User: The target is a biotin/lipoyl-containing protein from Hyphomicrobiales, possibly a single domain of it, and the binder is a nanobody.

Target: MPGLVVSIAVKEGQKVQAGEALATVEAMKMENVLRAERDLVVSEILVSAGDSLAVDTVMMEFASASSDAA

Starting nanobody: QVQLQESGGGLVQAGGSLRLSCAASGRTSNLYAMGWFRQAPGKEREFVTAINWYDGSTNYADSVKGRFTISRDNAKNTAYLQMNSLKPEDTAVYYCAGHVVVREARLRISMYWGQGTQVTVSS

The predicted pose of the binder on its target:
């Protein structure tokens, strides 16, 4: 029982900095805010708020923020 | 893959204490949270407590608040559950759980379970 998607904090194509919230999930009866480990671009979002998460569920695909050189 | 190994279970009299350990091994760098669930005979597995591996925040089931304390040692990849003031209704198999989040090329989550350790509280 890996969890439940509580919310998605980003949109496809969005640039995020390290530490920015990507999603909130409920796991182990805790809401866990999942944050970017590095600057990145969210290339694809594969889940929606309210979805149950199975083991090894991919929630998002990332691309590097390096294409922006910012 | 993460493997979880519980230890510390046993038989104890009501009012007594036990300390459970859960050691994580394997690809533990992605471990985001660890926690404990328990299952008494004939009942569903229920949440006991969890700790966020990064910020140390905790959550406890109401039935164990004030009696159980979860802690962690990040250097050893080990979570501890101190169980005090034990009651017969705490009798169950206690399962360690680990929440793993991979955030490099994609956001992916997994959960891993230990084999369980028996805790029996006699009246």
């Amino acid at each position: 029982m890996p969890g439940l998607v509580v919310s998605i904090a980003v949109k496809e194509g969005q640039k995020v900095q390290a530490g920015e919230a990507l999603a909130t999930v409920e796991a182990m009866k805790m809401e866990n805010v999942l944050r970017a480990e590095r600057d990145l671009v969210v290339s694809e979002i594969l889940v929606s708020a309210g979805d149950s998460l199975a083991v090894d569920t991919v929630m998002m695909e990332f691309a590097s923020a390096s294409s922006d050189a910012a | 893959q993460v493997q979880l190994q519980e230890s510390g279970g046993g038989l104890v009299q009501a009012g007594g204490s036990l300390r459970l350990s859960c050691a994580a091994s394997g690809r533990t760098s992605n471990l985001y949270a660890m926690g404990w669930f328990r299952q008494a005979p004939g009942k569903e597995r229920e949440f006991v407590t969890a700790i966020n591996w990064y910020d140390g925040s905790t959550n406890y089931a109401d039935s164990v608040k004030g009696r159980f304390t979860i802690s962690r040692d990040n250097a050893k990849n080990t979570a501890y559950l101190q169980m005090n003031s034990l009651k017969p209704e705490d009798t169950a198999v206690y399962y360690c759980a680990g929440h793993v989040v991979v955030r490099e090329a994609r956001l992916r989550i997994s959960m891993y379970w230990g084999q369980g350790t028996q805790v029996t509280v006699s009246s």

Where do they meet?

Model: The nanobody's CDR3 pairs backbone to backbone with the target between Asp56 and Phe62, while CDR1, CDR2 and two framework phenylalanines gather around target Ala27 to Leu34. Numbering is sequential along each chain, not an antibody scheme. All structures and effects here are computed, not measured. Each variant is compared with the reference, the best design so far.

User: What does A33L/S57R do to the starting nanobody?

Model: Binder Ala33 only grazes target Met28, and Ser57 grazes target Met30. The variant is predicted to bind more tightly and becomes the reference. Leu33 packs against target Ala27, Met28 and Asn32, while Arg57 hydrogen-bonds to the Glu31 backbone. Both longer side chains probably bridge gaps, though their contributions cannot be separated.

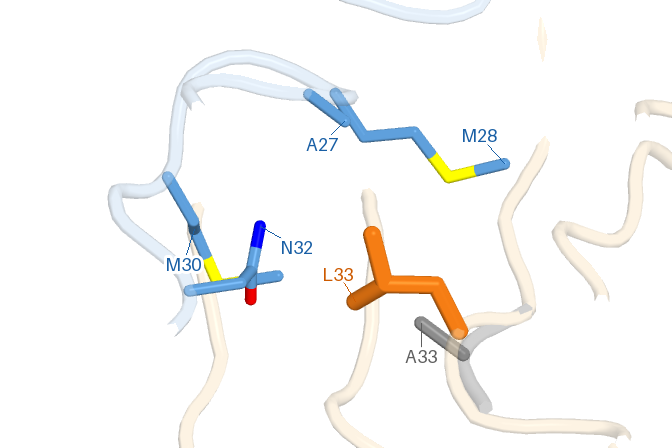
A33L beside target Ala27, Met28, Met30 and Asn32, with the old side chain gray, the new one orange and target residues blue. Each close-up shows one of several predicted models, with close polar atoms joined by dashes; the text counts only contacts that most of the models share.

User: And A50W/H99K?

Model: Binder Ala50 rests on target Met28, and His99 hydrogen-bonds to the target Pro2 backbone. Predicted affinity falls sharply. Trp50 still meets Met28, but Lys99 loses the bond, and binder Leu33 loses its packing. The bulky indole may crowd its neighbor, though either mutation could be responsible.

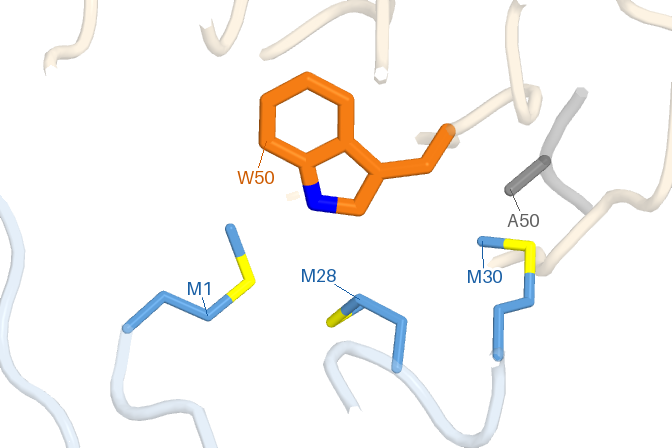
A50W with target Met1, Met28 and Met30.

User: What about N59S/L107I?

Model: Binder Asn59 bonds to the target Lys29 backbone and touches Met30. Binder Leu107 nestles among target Leu22, Leu34, Met59, Met60 and Phe62. This pair ranks lower. Ser59 bonds to the target Met28 backbone instead, and Ile107 misses Leu22, so reduced reach at either position may be the cost.

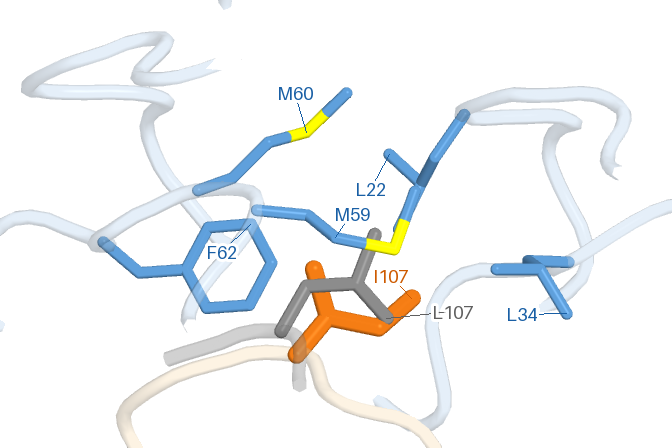
L107I with target Leu22, Leu34, Met59, Met60 and Phe62.

User: Suppose it is A50D/L107I?

Model: Binder Ala50 lies against target Met28, and Leu107 fills the same hydrophobic pocket. The calculation strongly disfavors this variant and finds no reliable pose, so new contacts are unknown. Burying a carboxylate against methionine is a plausible extra penalty.

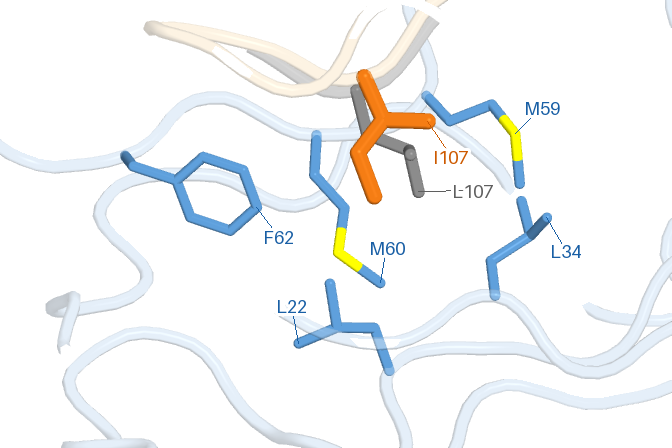
L107I amid target Leu22, Leu34, Met59, Met60 and Phe62.

User: How does Y32D/L33R fare?

Model: Binder Tyr32 packs on target Asn32 and Leu34, and Leu33 on target Ala27, Met28 and Asn32. The pair is predicted to be tolerated, ranking about level, and is not kept. Asp32 hydrogen-bonds to target Asn32, while Arg33 bonds to the Ala27 and Met30 backbones and lies along both Met28 and Met30. Polar bonds seem to offset lost packing.

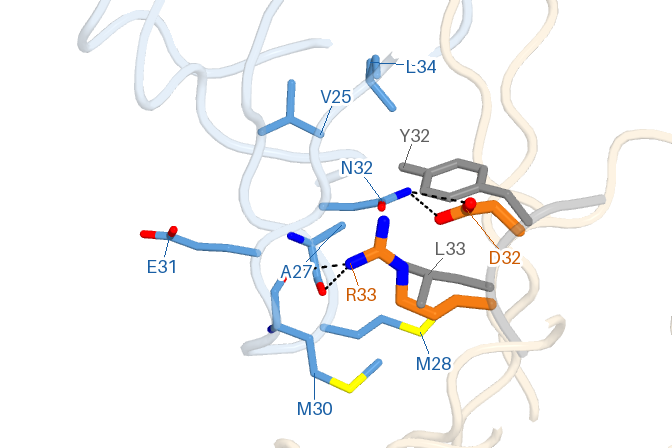
Y32D/L33R with target Ala27, Met28, Met30, Asn32 and Leu34.

User: What happens with G98S/H99R?

Model: Binder Gly98 skims target Met28, and His99 bonds to the target Pro2 backbone. The variant is predicted to bind more weakly. Ser98 finds no stable partner, while Arg99 bonds to the target Met1 backbone and touches Ala27 and Met28. Binder Phe47 and Asn59 both release target Lys29, suggesting that added bulk shifts that loop.

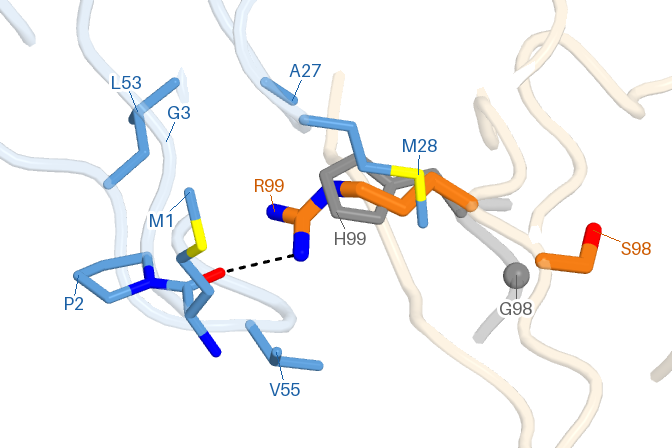
G98S/H99R with target Met1, Pro2, Ala27 and Met28.

User: And N52M/R106S?

Model: Binder Asn52 has only slight contact with target Met30 and Asn32. Binder Arg106 packs on target Val58 and forms a salt bridge with Glu61. Predicted affinity rises, making this the new reference. Met52 packs against target Met30 and Asn32, and Ser106 still touches Glu61. Better nonpolar packing may outweigh the lost salt bridge, but neither mutation is tested alone.

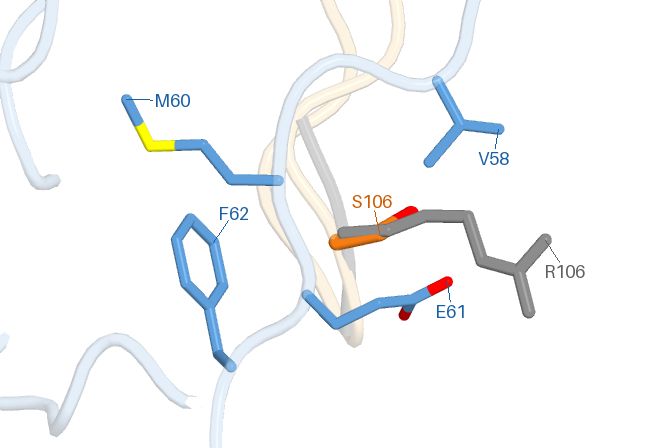
R106S with target Val58, Met60, Glu61 and Phe62.

User: What does N59D do?

Model: Binder Asn59 bonds to the target Lys29 backbone and packs on Met30. The mutation is disfavored by the calculation. Asp59 keeps the packing but loses the bond, probably because a carboxylate cannot donate hydrogen to a backbone carbonyl as an amide can.

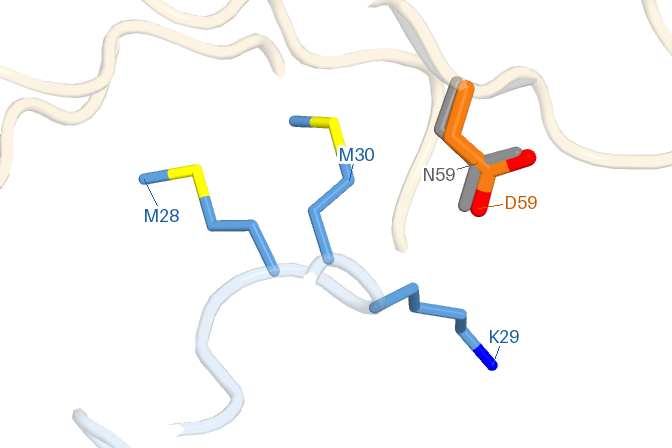
N59D with target Met28, Lys29 and Met30.

User: How about V101F?

Model: Binder Val101 sits against target Leu34. The variant ranks lower. Phe101 adds contact with target Val25, but binder Ile109 loses Met59 on the target. The ring may displace packing that already works.

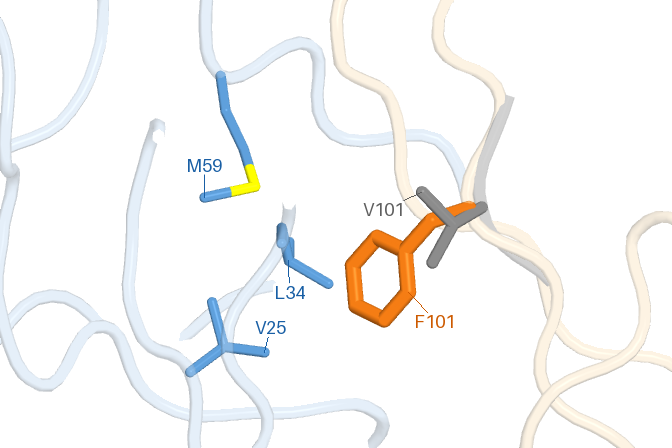
V101F with target Val25, Leu34 and Met59.

User: And L107V?

Model: In this reference, binder Leu107 packs on target Leu34, Met59, Met60 and Phe62. The mutation is predicted to be severely damaging. Val107 retains the backbone bonds to target Met59 and Met60 but no longer reaches Leu34. The shorter side chain likely leaves the pocket underfilled.

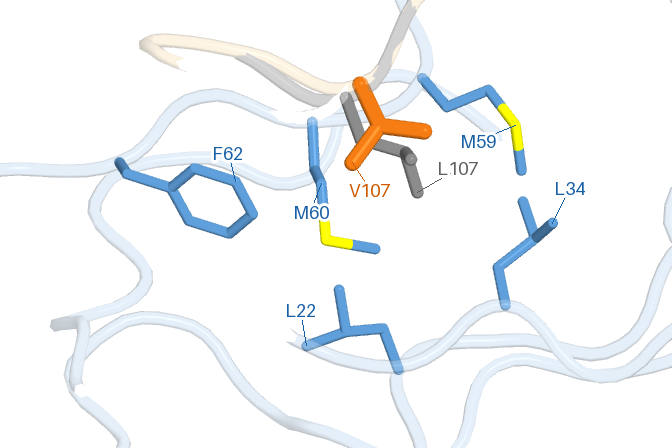
L107V with target Leu22, Leu34, Met59, Met60 and Phe62.

User: What comes of G98R?

Model: Binder Gly98 lies just within reach of target Met28. Predicted affinity falls. Arg98 makes no lasting target contact, and binder Phe47 and Asn59 again let go of target Lys29. As with the serine variant, there may be little room for a side chain here.

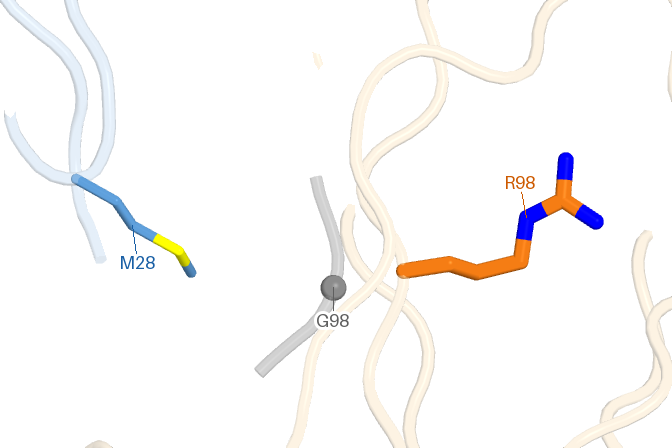
G98R with target Met28.

User: What about V101F/L107I together?

Model: Binder Val101 and Leu107 both touch target Leu34, with Leu107 also against Met59, Met60 and Phe62. The pair ranks far lower. Phe101 again reaches target Val25, while Ile107 loses its packing on Met60. The drop exceeds that of V101F alone, suggesting that isoleucine, branched near the backbone like valine, fits this pocket poorly.

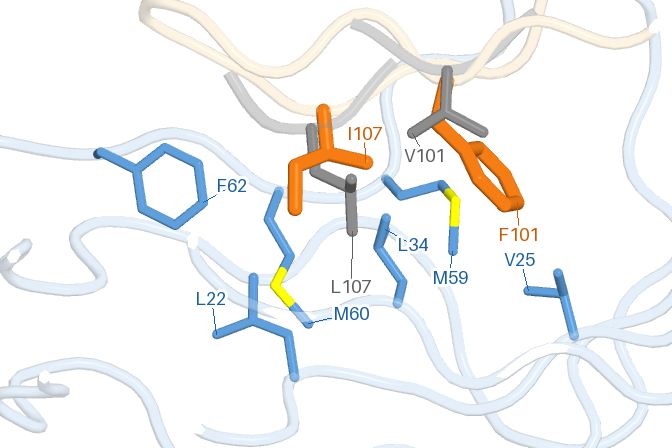
V101F/L107I with target Val25, Leu34, Met59, Met60 and Phe62.

User: And R57Y?

Model: Binder Arg57 now only brushes target Met30, Glu31 and Asn32. The variant is predicted to bind more weakly. Tyr57 packs on Met30, so the contacts do not explain the drop. Losing a positive charge near target Glu31 is one possibility.

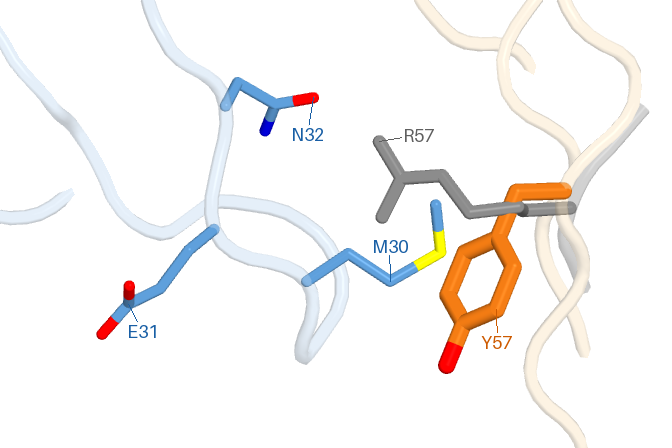
R57Y with target Met30, Glu31 and Asn32.

User: What does M111E do?

Model: Binder Met111 makes a backbone hydrogen bond with target Val55. The mutation is favored by the calculation and joins the reference. Glu111 packs on Val55 and bonds to the target Met1 backbone, while binder His99 and Ile109 gain contact with target Pro2. The carboxylate probably anchors the target's amino terminus, which might differ in a longer protein.

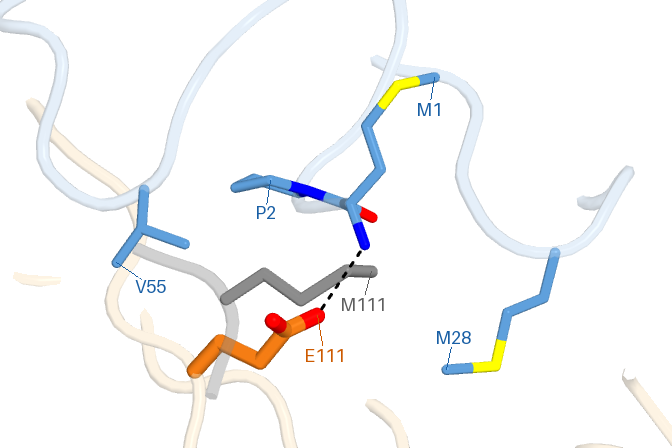
M111E with target Met1, Pro2, Met28 and Val55.

User: How does I109F fare?

Model: Binder Ile109 packs on target Pro2, Val25 and Leu34, with a backbone bond to Asp56. Predicted affinity drops. Phe109 packs on target Leu53 and Ala54 instead, and binder Glu111 loses its bond to Met1. The ring seems too large for the original niche.

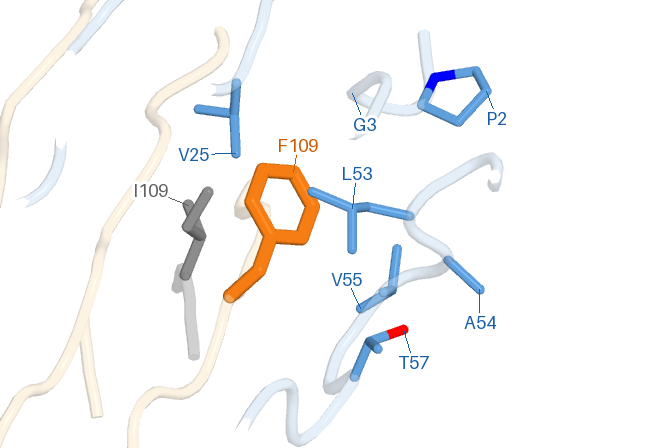
I109F with target Pro2, Val25, Leu53, Ala54 and Thr57.

User: What about R108Y/E111L?

Model: Binder Arg108 forms a salt bridge with target Asp56, and Glu111 holds target Met1 and Val55. This variant ranks lower. Tyr108 packs on target Asp56 and Val58, while Leu111 hardly reaches Val55. Both polar links are gone, and either loss could matter.

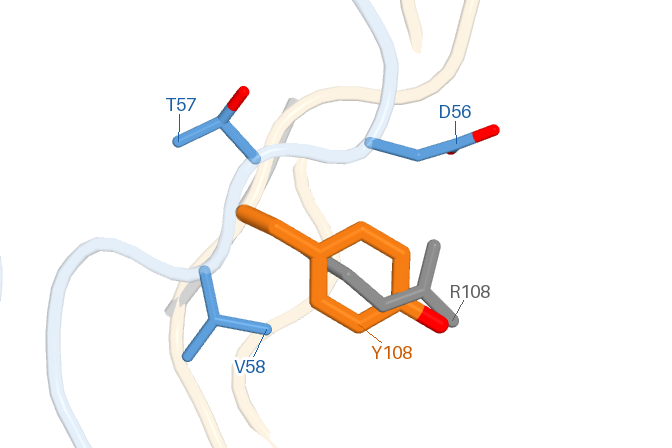
R108Y with target Asp56, Thr57 and Val58.

User: And Y32R/I109K?

Model: Binder Tyr32 rests on target Asn32, and Ile109 among target Pro2, Val25 and Leu34. The pair is predicted to be highly damaging, with no trustworthy pose to inspect. A lysine charge in that hydrophobic niche is a likely problem, though Arg32 may contribute.

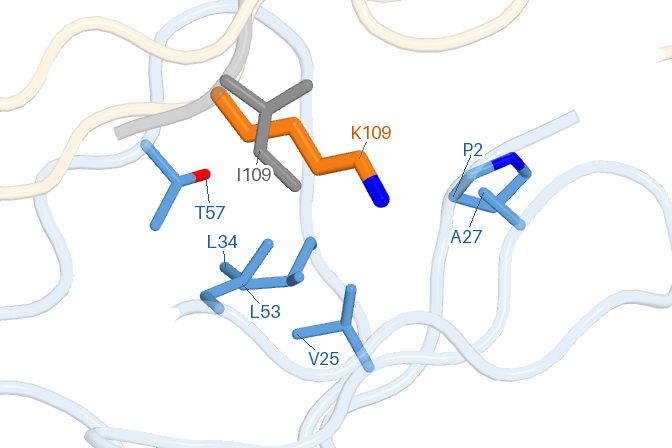
I109K with target Pro2, Val25, Ala27, Leu34 and Leu53.

User: Which design is best overall?

Model: The one carrying A33L/N52M/S57R/R106S/M111E. It ranks far higher than the start, and its predicted interface is confident.

Final nanobody: QVQLQESGGGLVQAGGSLRLSCAASGRTSNLYLMGWFRQAPGKEREFVTAIMWYDGRTNYADSVKGRFTISRDNAKNTAYLQMNSLKPEDTAVYYCAGHVVVREASLRISEYWGQGTQVTVSS

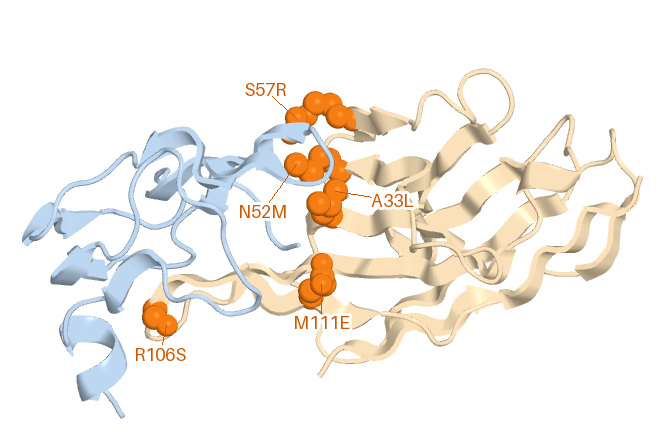
The final complex, with the target pale blue, the binder pale orange and side chains that differ from the start as orange spheres.

User: So what does this target want from a binder?

Model: The predictions favor a CDR3 that pairs with the target backbone and places Leu107 and Ile109, supported by Val101, on the hydrophobic surface around target Leu34. Shape matters there: valine or isoleucine at 107 and phenylalanine at 101 or 109 are all disfavored.

Around target Met28 and Met30, they favor binder Phe37 and Phe47, a long side chain at 33, methionine at 52 and a hydrogen-bonding Asn59, with Ala50 and Gly98 kept small and His99 retained. The evidence for 33, 50, 52 and 99 comes only from paired mutations.

At the rim, the favored design sets binder Arg57 by target Glu31, Arg103 by Glu37, Arg108 by Asp56 and Glu111 by the amino terminus, while the salt bridge from binder position 106 appears dispensable. The predictions argue against burying charge in the nonpolar patches, or adding bulk that gains one contact by displacing others.